Changing a nanobody against Denitrovibrio acylphosphatase

On this acylphosphatase from Denitrovibrio, the nanobody covers an exposed beta strand and the face of the helix beside it. The strand offers backbone groups for hydrogen bonding, while the helix presents isoleucines flanked by polar side chains. Every structure and binding outcome here comes from computation, with nothing measured in the lab.

The target sequence is: MNRLHAVVYGRVQGVGYRAVVQKRAATLGVCGYVRNMPDGTVEIVAEGTEQVLIDLIDIANEGSGWCSVEKIDVAYSAAEGNLEDFSIAY

The starting nanobody, a VHH of 124 residues, is: QVQLVESGGGLVQAGGSLRLSCAASGRTFSLYFVGWFRQAPGKEREFVAAINQKGNITYYADSVKGRFTISRDNAKNTVYLQMNSLKPEDTAVYYCAARELKGRFSVTEDYDYWGQGTQVTVSS

Computed backbone of the complex, before any changes:
């Protein structure tokens, strides 16, 4: 089990991005959250197997029709085991 | 089919910076997922960073996050590793590696093409 921290850049706030990510991530069984950041980026924190986390980043990069994902920075670390079902955080 | 040549290594004091380059010879580096790895004497080779073909998704080992930045310039067939705030524990031979994406893949494993490496030494 690994931990992922991702920062998503682009036209990703106010366009339904977090809802799309949460809905699709729920099908992966990943724990964690997605939230808007004050600087206009979106933060994703998640724990899962390496393959599940790769799939989550593919979801995050795909976005939806009103979103424009320009860049994602991802860091991996050891799982801490303190995250709950994937949700939108505030 | 692709040959990788690293450059930019050297001796630097702790707290300093270096920029590594990985130049590809061959038709198109933009078709490849590219990673940087490092190996210190007596230790296993470890993952440092990777970048997807388009250059818009970057991956980092936690130990280098915030200090190292991977980037690519597909017009120049080159991938870079900007290393800032260097520490003695960053001392290693740094390798550039590339792979095509086929089926299931790992960010940290199963790279097909490897450079010869460039030495980075960080002194206190």
């Amino acid at each position: 089990m690994n931990r992922l921290h991702a920062v998503v850049y682009g036209r990703v706030q106010g366009v339904g991005y977090r809802a799309v990510v949460q809905k699709r991530a729920a099908t992966l069984g990943v724990c964690g959250y997605v939230r808007n950041m004050p600087d206009g980026t979106v933060e994703i924190v998640a724990e899962g197997t390496e393959q599940v986390l790769i799939d989550l980043i593919d979801i995050a990069n795909e976005g939806s029709g009103w979103c424009s994902v320009e860049k994602i920075d991802v860091a991996y670390s050891a799982a801490e085991g303190n995250l709950e079902d994937f949700s939108i955080a505030y | 089919q692709v040959q990788l040549v690293e450059s930019g290594g050297g001796l630097v004091q702790a707290g300093g910076s270096l920029r590594l380059s990985c130049a590809a010879s061959g038709r198109t580096f933009s078709l490849y997922f590219v990673g940087w790895f490092r190996q210190a004497p007596g230790k296993e080779r470890e993952f440092v960073a990777a970048i997807n073909q388009k250059g818009n998704i970057t991956y980092y080992a936690d130990s280098v996050k915030g200090r190292f930045t991977i980037s690519r310039d597909n017009a120049k067939n080159t991938v870079y590793l900007q290393m800032n705030s260097l520490k003695p524990e960053d001392t290693a031979v740094y390798y550039c590696a590339a792979r095509e994406l086929k089926g299931r893949f790992s960010v940290t494993e199963d790279y097909d093409y490897w450079g010869q490496g460039t030495q980075v030494t960080v002194s206190s």

Residues are numbered sequentially along each chain, not by an antibody scheme. At the start, the binder's CDR2 loop and the framework after it pair with the target strand from Ile72 to Tyr76, while CDR3 meets the helix around Glu50 and Ile54. Each mutant is compared with the parent, meaning the best design so far.

The first mutant carries p.Glu100Ile, at a CDR3 glutamate that has no consistent contact with the target. It ranks lower than the parent. The isoleucine makes no such contact either, so the interface offers no direct explanation.

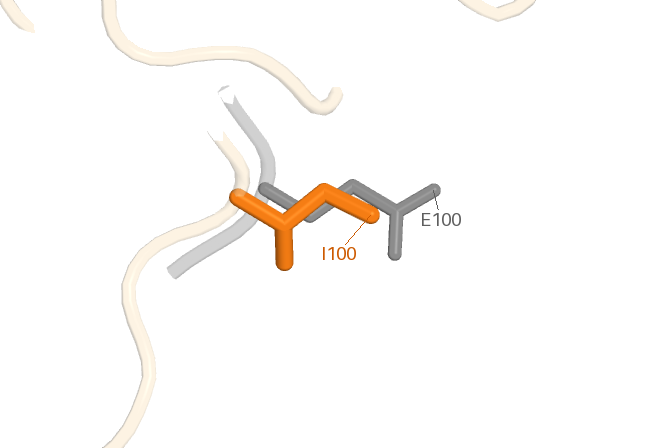
The p.Glu100Ile site has no target residue near enough to draw; close-ups show the old side chain in gray, the new in orange and target residues in blue. Here and below, any dashes link polar atoms that lie close in one sampled model; a bond that most other predictions lack is treated as absent in the text.

In CDR2, p.Thr58Arg replaces a threonine that pairs its backbone with target Ile72 and Val74 and hydrogen bonds to Asp73. Predicted affinity increases, and this mutant becomes the parent. Arginine keeps the backbone pairing and forms a salt bridge with Asp73, though it also brings its positive charge near target Lys71. A longer polar side chain probably engages this side of the strand better.

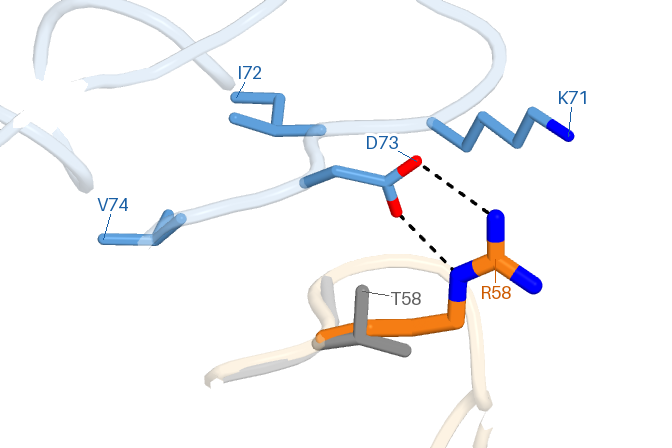
The p.Thr58Arg change with target Lys71, Ile72, Asp73 and Val74.

Next door, p.Ile57Lys alters the binder's Ile57, which rests against the target's own Ile57 and Asn61. The modelled interaction gets much weaker. The mutant cannot be placed reliably on the target, plausibly because a charged group is a poor partner for a hydrophobic spot on the helix.

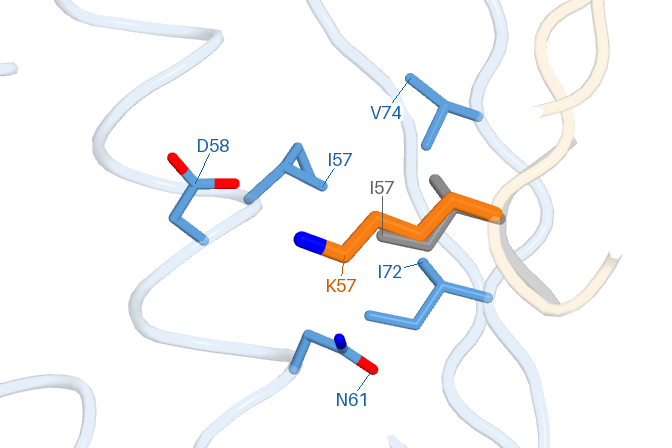
The p.Ile57Lys mutant overlaid on the parent's pose, with target Ile57, Asp58, Asn61, Ile72 and Val74.

Binder Asn56 hydrogen bonds to target Asn61, leans on Lys71 and pairs its backbone with Ile72. With p.Asn56Ser, the design is far inferior by the score. Only the backbone pairing survives at this position, although binder Arg58 now lies against Lys71. Serine is polar, but seems too short to bridge from strand to helix.

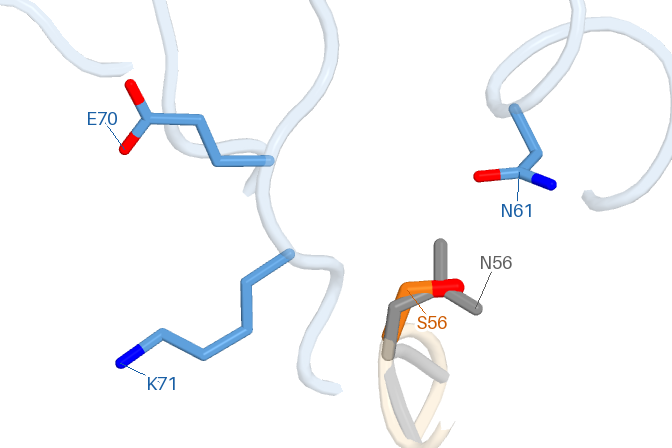
The p.Asn56Ser change with target Asn61, Glu70 and Lys71.

The change p.Arg104Val shortens a CDR3 residue that lies against target Gln51. Predicted affinity decreases. The nanobody adopts a different pose, with the valine touching target Asp73 instead. Because the whole binder moves, the loss is hard to assign to any one contact.

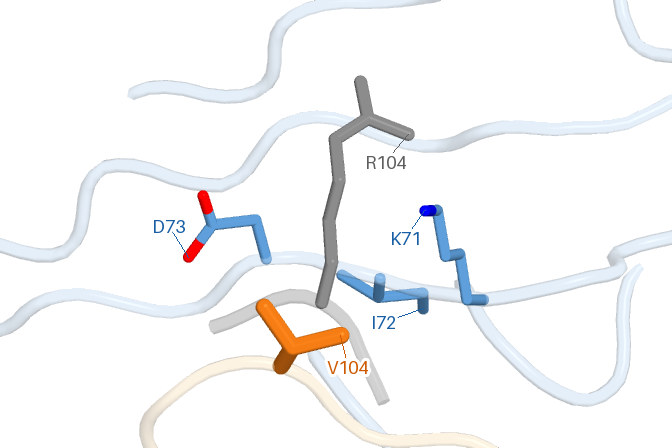
The p.Arg104Val change, with the parent overlaid on the new pose, beside target Lys71, Ile72 and Asp73.

With p.Ile57Tyr, an aromatic ring replaces the binder isoleucine that touches target Ile57 and Asn61. This mutant ranks far lower, and no dependable binding pose emerges. The space between helix and strand may suit a compact aliphatic group better than a broad ring with a polar tip.

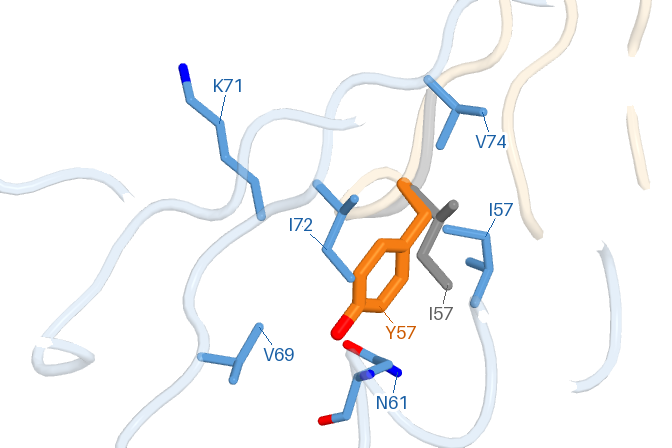
The p.Ile57Tyr mutant overlaid on the parent's pose, with target Ile57, Asn61, Val69, Lys71, Ile72 and Val74.

The p.Asn56Ala mutant removes the binder amide from a residue that contacts target Asn61, Lys71 and Ile72. Predicted affinity decreases sharply. Like serine, alanine retains the backbone bond to Ile72 and loses the other contacts, suggesting that strand pairing alone is not enough here.

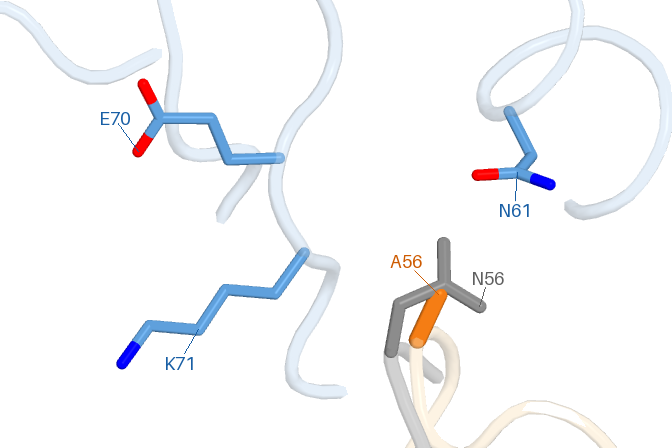
The p.Asn56Ala change with target Asn61, Glu70 and Lys71.

Back at the binder isoleucine facing target Ile57 and Asn61, p.Ile57Asp introduces a short acidic side chain. The result is far inferior by the score, again without a trustworthy pose. Positive, negative and aromatic replacements all fare alike, which points to a need for both the greasiness and the shape of isoleucine.

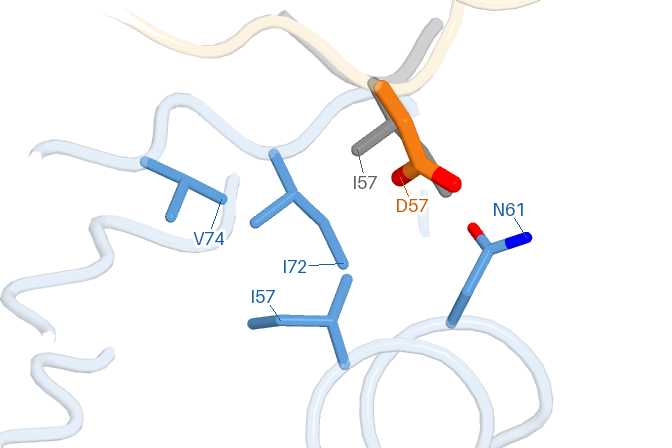
The p.Ile57Asp mutant overlaid on the parent's pose, with target Ile57, Asn61, Ile72 and Val74.

In p.Asn56Trp, the largest side chain takes over from the binder asparagine that links target Asn61 to Lys71 and Ile72. The modelled interaction becomes far weaker, and the nanobody's placement is uncertain. An indole ring cannot reproduce the amide's hydrogen bonding geometry and may crowd the site.

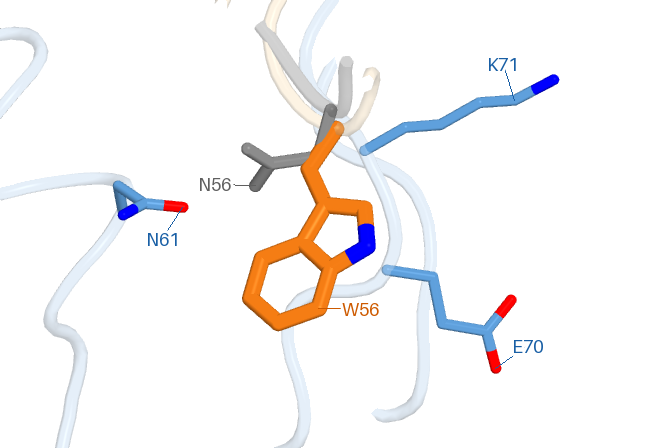
The p.Asn56Trp change with target Asn61, Glu70 and Lys71.

The change p.Arg104Tyr revisits the CDR3 arginine beside target Gln51. The mutant ranks lower. Tyrosine still touches Gln51, so the contacts do not account for the drop. Both it and valine remove a positive charge near the target's acidic Glu50 and Asp55, which could matter even though no salt bridge appears.

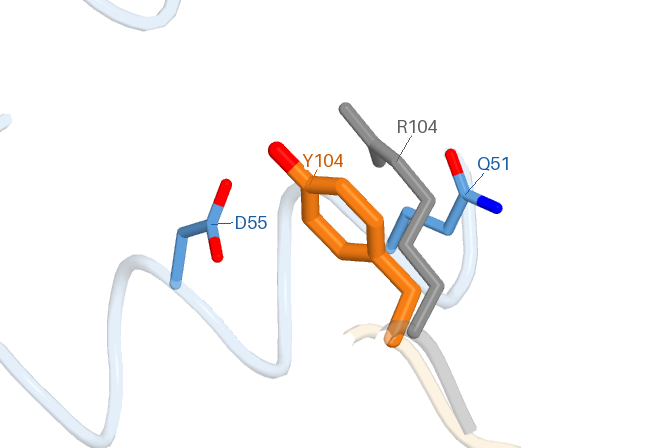
The p.Arg104Tyr change with target Gln51 and Asp55.

Also in CDR3, p.Leu101Pro replaces a leucine with no lasting hold on the target. The design is superior by the score and becomes the parent, carrying Arg58 and Pro101. Proline makes no regular target contact either. Its ring restricts the backbone and may steady the loop, but the contacts cannot confirm that.

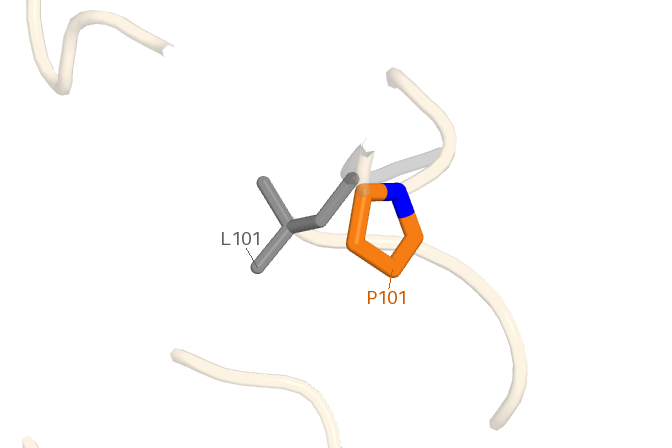
The p.Leu101Pro site, with no target residue near enough to draw.

Lys54 in the binder's CDR2 likewise has no persistent partner on the target, and p.Lys54Arg keeps its charge while changing its shape. Predicted affinity decreases. The arginine only grazes target Val69, too faint a contact to explain the result.

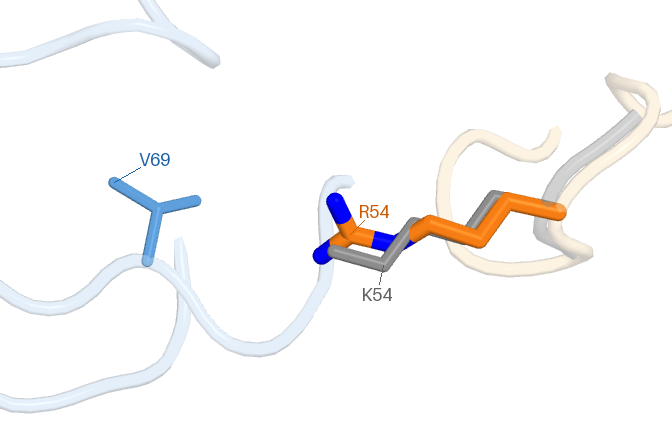
The p.Lys54Arg change with target Val69.

The p.Arg58His mutant swaps out the binder arginine that pairs with target Ile72 and Val74, forms a salt bridge with Asp73 and sits near Lys71. It ranks about level with the parent, so Arg58 stays. Histidine preserves the backbone pairing, hydrogen bonds to Asp73 and rests against Lys71. The salt bridge therefore looks dispensable, perhaps because histidine still reaches Asp73 while easing the repulsion from Lys71.

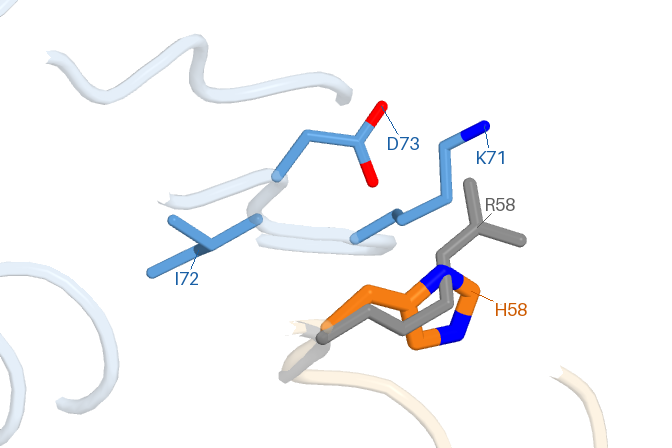
The p.Arg58His change with target Lys71, Ile72 and Asp73.

Binder Tyr59 lies against target Val74 and Tyr76, and p.Tyr59Phe removes its hydroxyl. Predicted affinity is essentially unchanged, and the parent is kept. Phenylalanine touches target Ile54 and Val74, suggesting that the ring does the work on this hydrophobic patch.

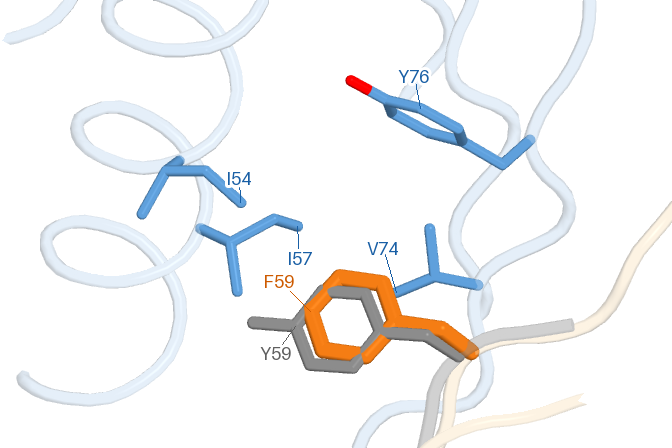
The p.Tyr59Phe change with target Ile54, Ile57, Val74 and Tyr76.

At the same binder position, p.Tyr59Ser keeps a hydroxyl but drops the ring that meets target Val74 and Tyr76. This mutant ranks much lower, with no convincing pose on the target. Serine presumably leaves uncovered the hydrophobic surface that either aromatic residue can bury.

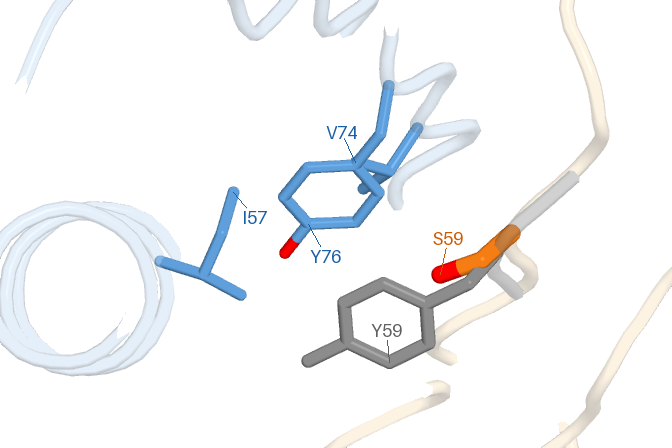
The p.Tyr59Ser change with target Ile57, Val74 and Tyr76.

The change p.Thr108Pro alters a CDR3 threonine that just brushes target Glu50. The modelled interaction gets much stronger, and the new parent holds Arg58, Pro101 and Pro108. The proline itself has no sustained target contact, but the interface shifts. Binder Arg104 now lies against Glu50, and Phe105 makes a backbone hydrogen bond to it, while Val107 gives up its contacts with Glu50 and Ile54. Binder Tyr59 trades target Tyr76 for Ile57. Proline probably acts indirectly, favoring a loop shape that sits better on the helix.

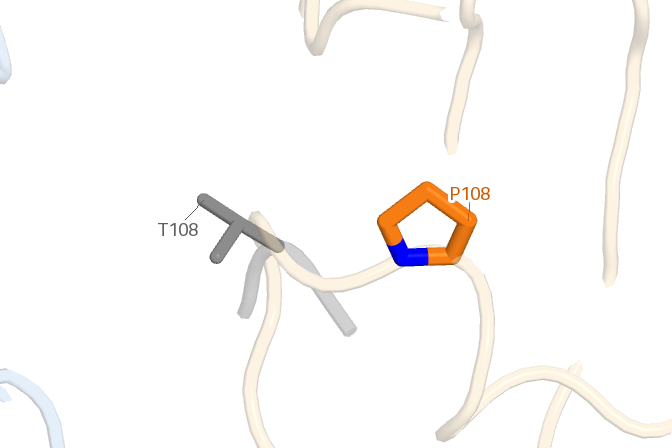
The p.Thr108Pro change, with the previous parent overlaid on the new pose and no target residue near enough to draw.

On this parent, p.Tyr59Phe is applied to a binder tyrosine that now touches target Ile57 and Val74. The mutant is neither superior nor inferior by the score, and Tyr59 remains. Phenylalanine makes the same contacts, so the hydroxyl again appears to add little.

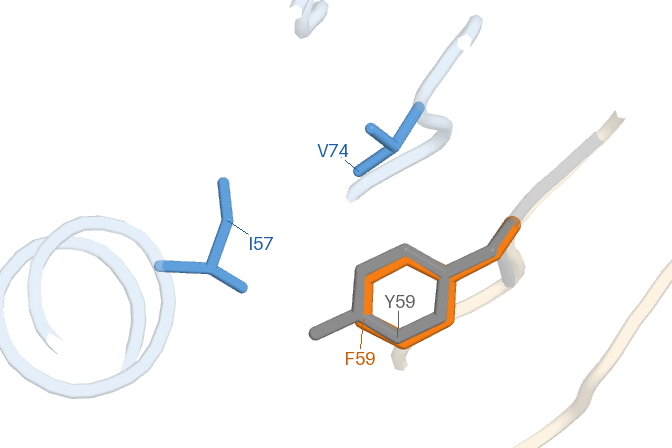
The p.Tyr59Phe change in the Pro108 parent, with target Ile57 and Val74.

With p.Asn56Asp, an acid of nearly the same shape replaces the binder amide at the position touching target Asn61, Lys71 and Ile72. Predicted affinity decreases steeply. Aspartate keeps only the backbone bond to Ile72, and binder Tyr59 loses touch with target Ile57. Size alone is apparently insufficient: the site seems to need a neutral amide, which can donate a hydrogen bond as a carboxylate cannot.

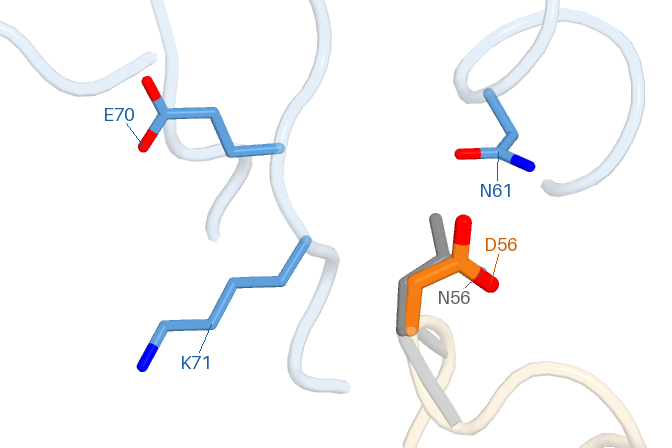
The p.Asn56Asp change with target Asn61, Glu70 and Lys71.

In CDR3, p.Phe105Arg replaces a phenylalanine that nestles against target Glu50, Ile54 and Tyr76 and hydrogen bonds to Glu50 through its backbone. The mutant ranks far lower. Arginine keeps that bond and the Ile54 contact but loses the rest. Elsewhere, binder Asn56 leaves Lys71, Tyr59 moves from target Ile57 to Tyr76, and Asp62 loses its backbone pairing with Tyr76. The ring likely acts as a wedge between helix and strand, a role that a flexible charged chain fills poorly.

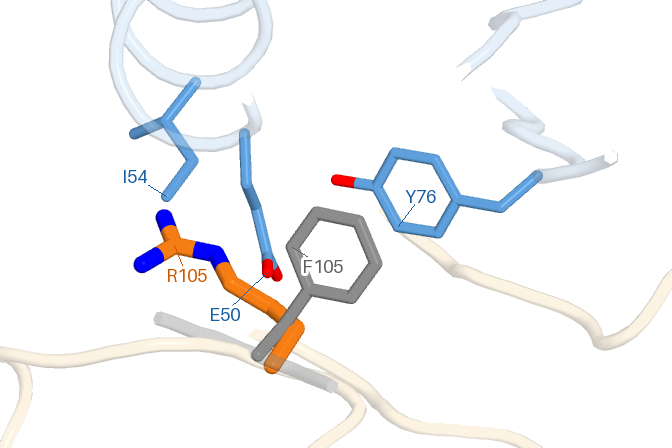
The p.Phe105Arg change with target Glu50, Ile54 and Tyr76.

The best design overall is p.Thr58Arg + p.Leu101Pro + p.Thr108Pro. It ranks far higher than the starting nanobody, and its interface is predicted with confidence.

Its sequence is: QVQLVESGGGLVQAGGSLRLSCAASGRTFSLYFVGWFRQAPGKEREFVAAINQKGNIRYYADSVKGRFTISRDNAKNTVYLQMNSLKPEDTAVYYCAAREPKGRFSVPEDYDYWGQGTQVTVSS

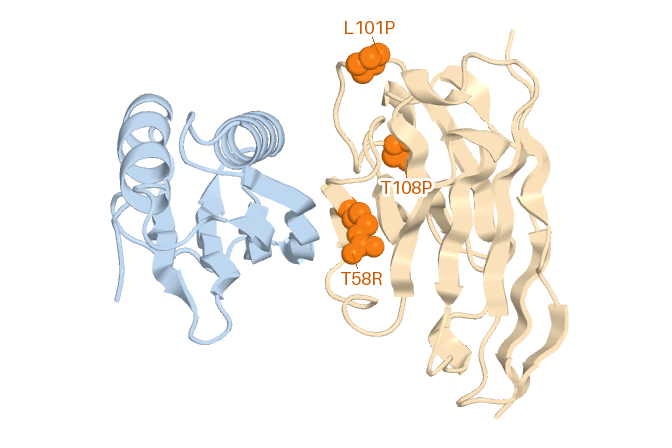
The final complex, with the target in pale blue, the binder in pale orange and side chains that differ from the start as orange spheres.

For this target, the predictions favor a binder that extends the beta sheet, pairing the backbone of binder positions 56, 58, 60 and 62 with target Ile72, Val74 and Tyr76. Along that stretch they favor asparagine at 56 for target Asn61, isoleucine at 57 against the target's Ile57, arginine or histidine at 58 for Asp73, and tyrosine or phenylalanine at 59 over Val74.

In CDR3, they favor Phe105 between target Ile54 and Tyr76, with Arg104 beside Glu50, which also takes hydrogen bonds from binder Phe105 and Ser106. Prolines at binder positions 101 and 108 help, probably by shaping the loop. The changes to avoid are shrinking, enlarging or charging Asn56, putting a charge or a bulky ring at 57, and losing the aromatic ring at 59 or 105. Binder Lys54, Glu100 and Arg104 also rank better left alone than with the replacements tried.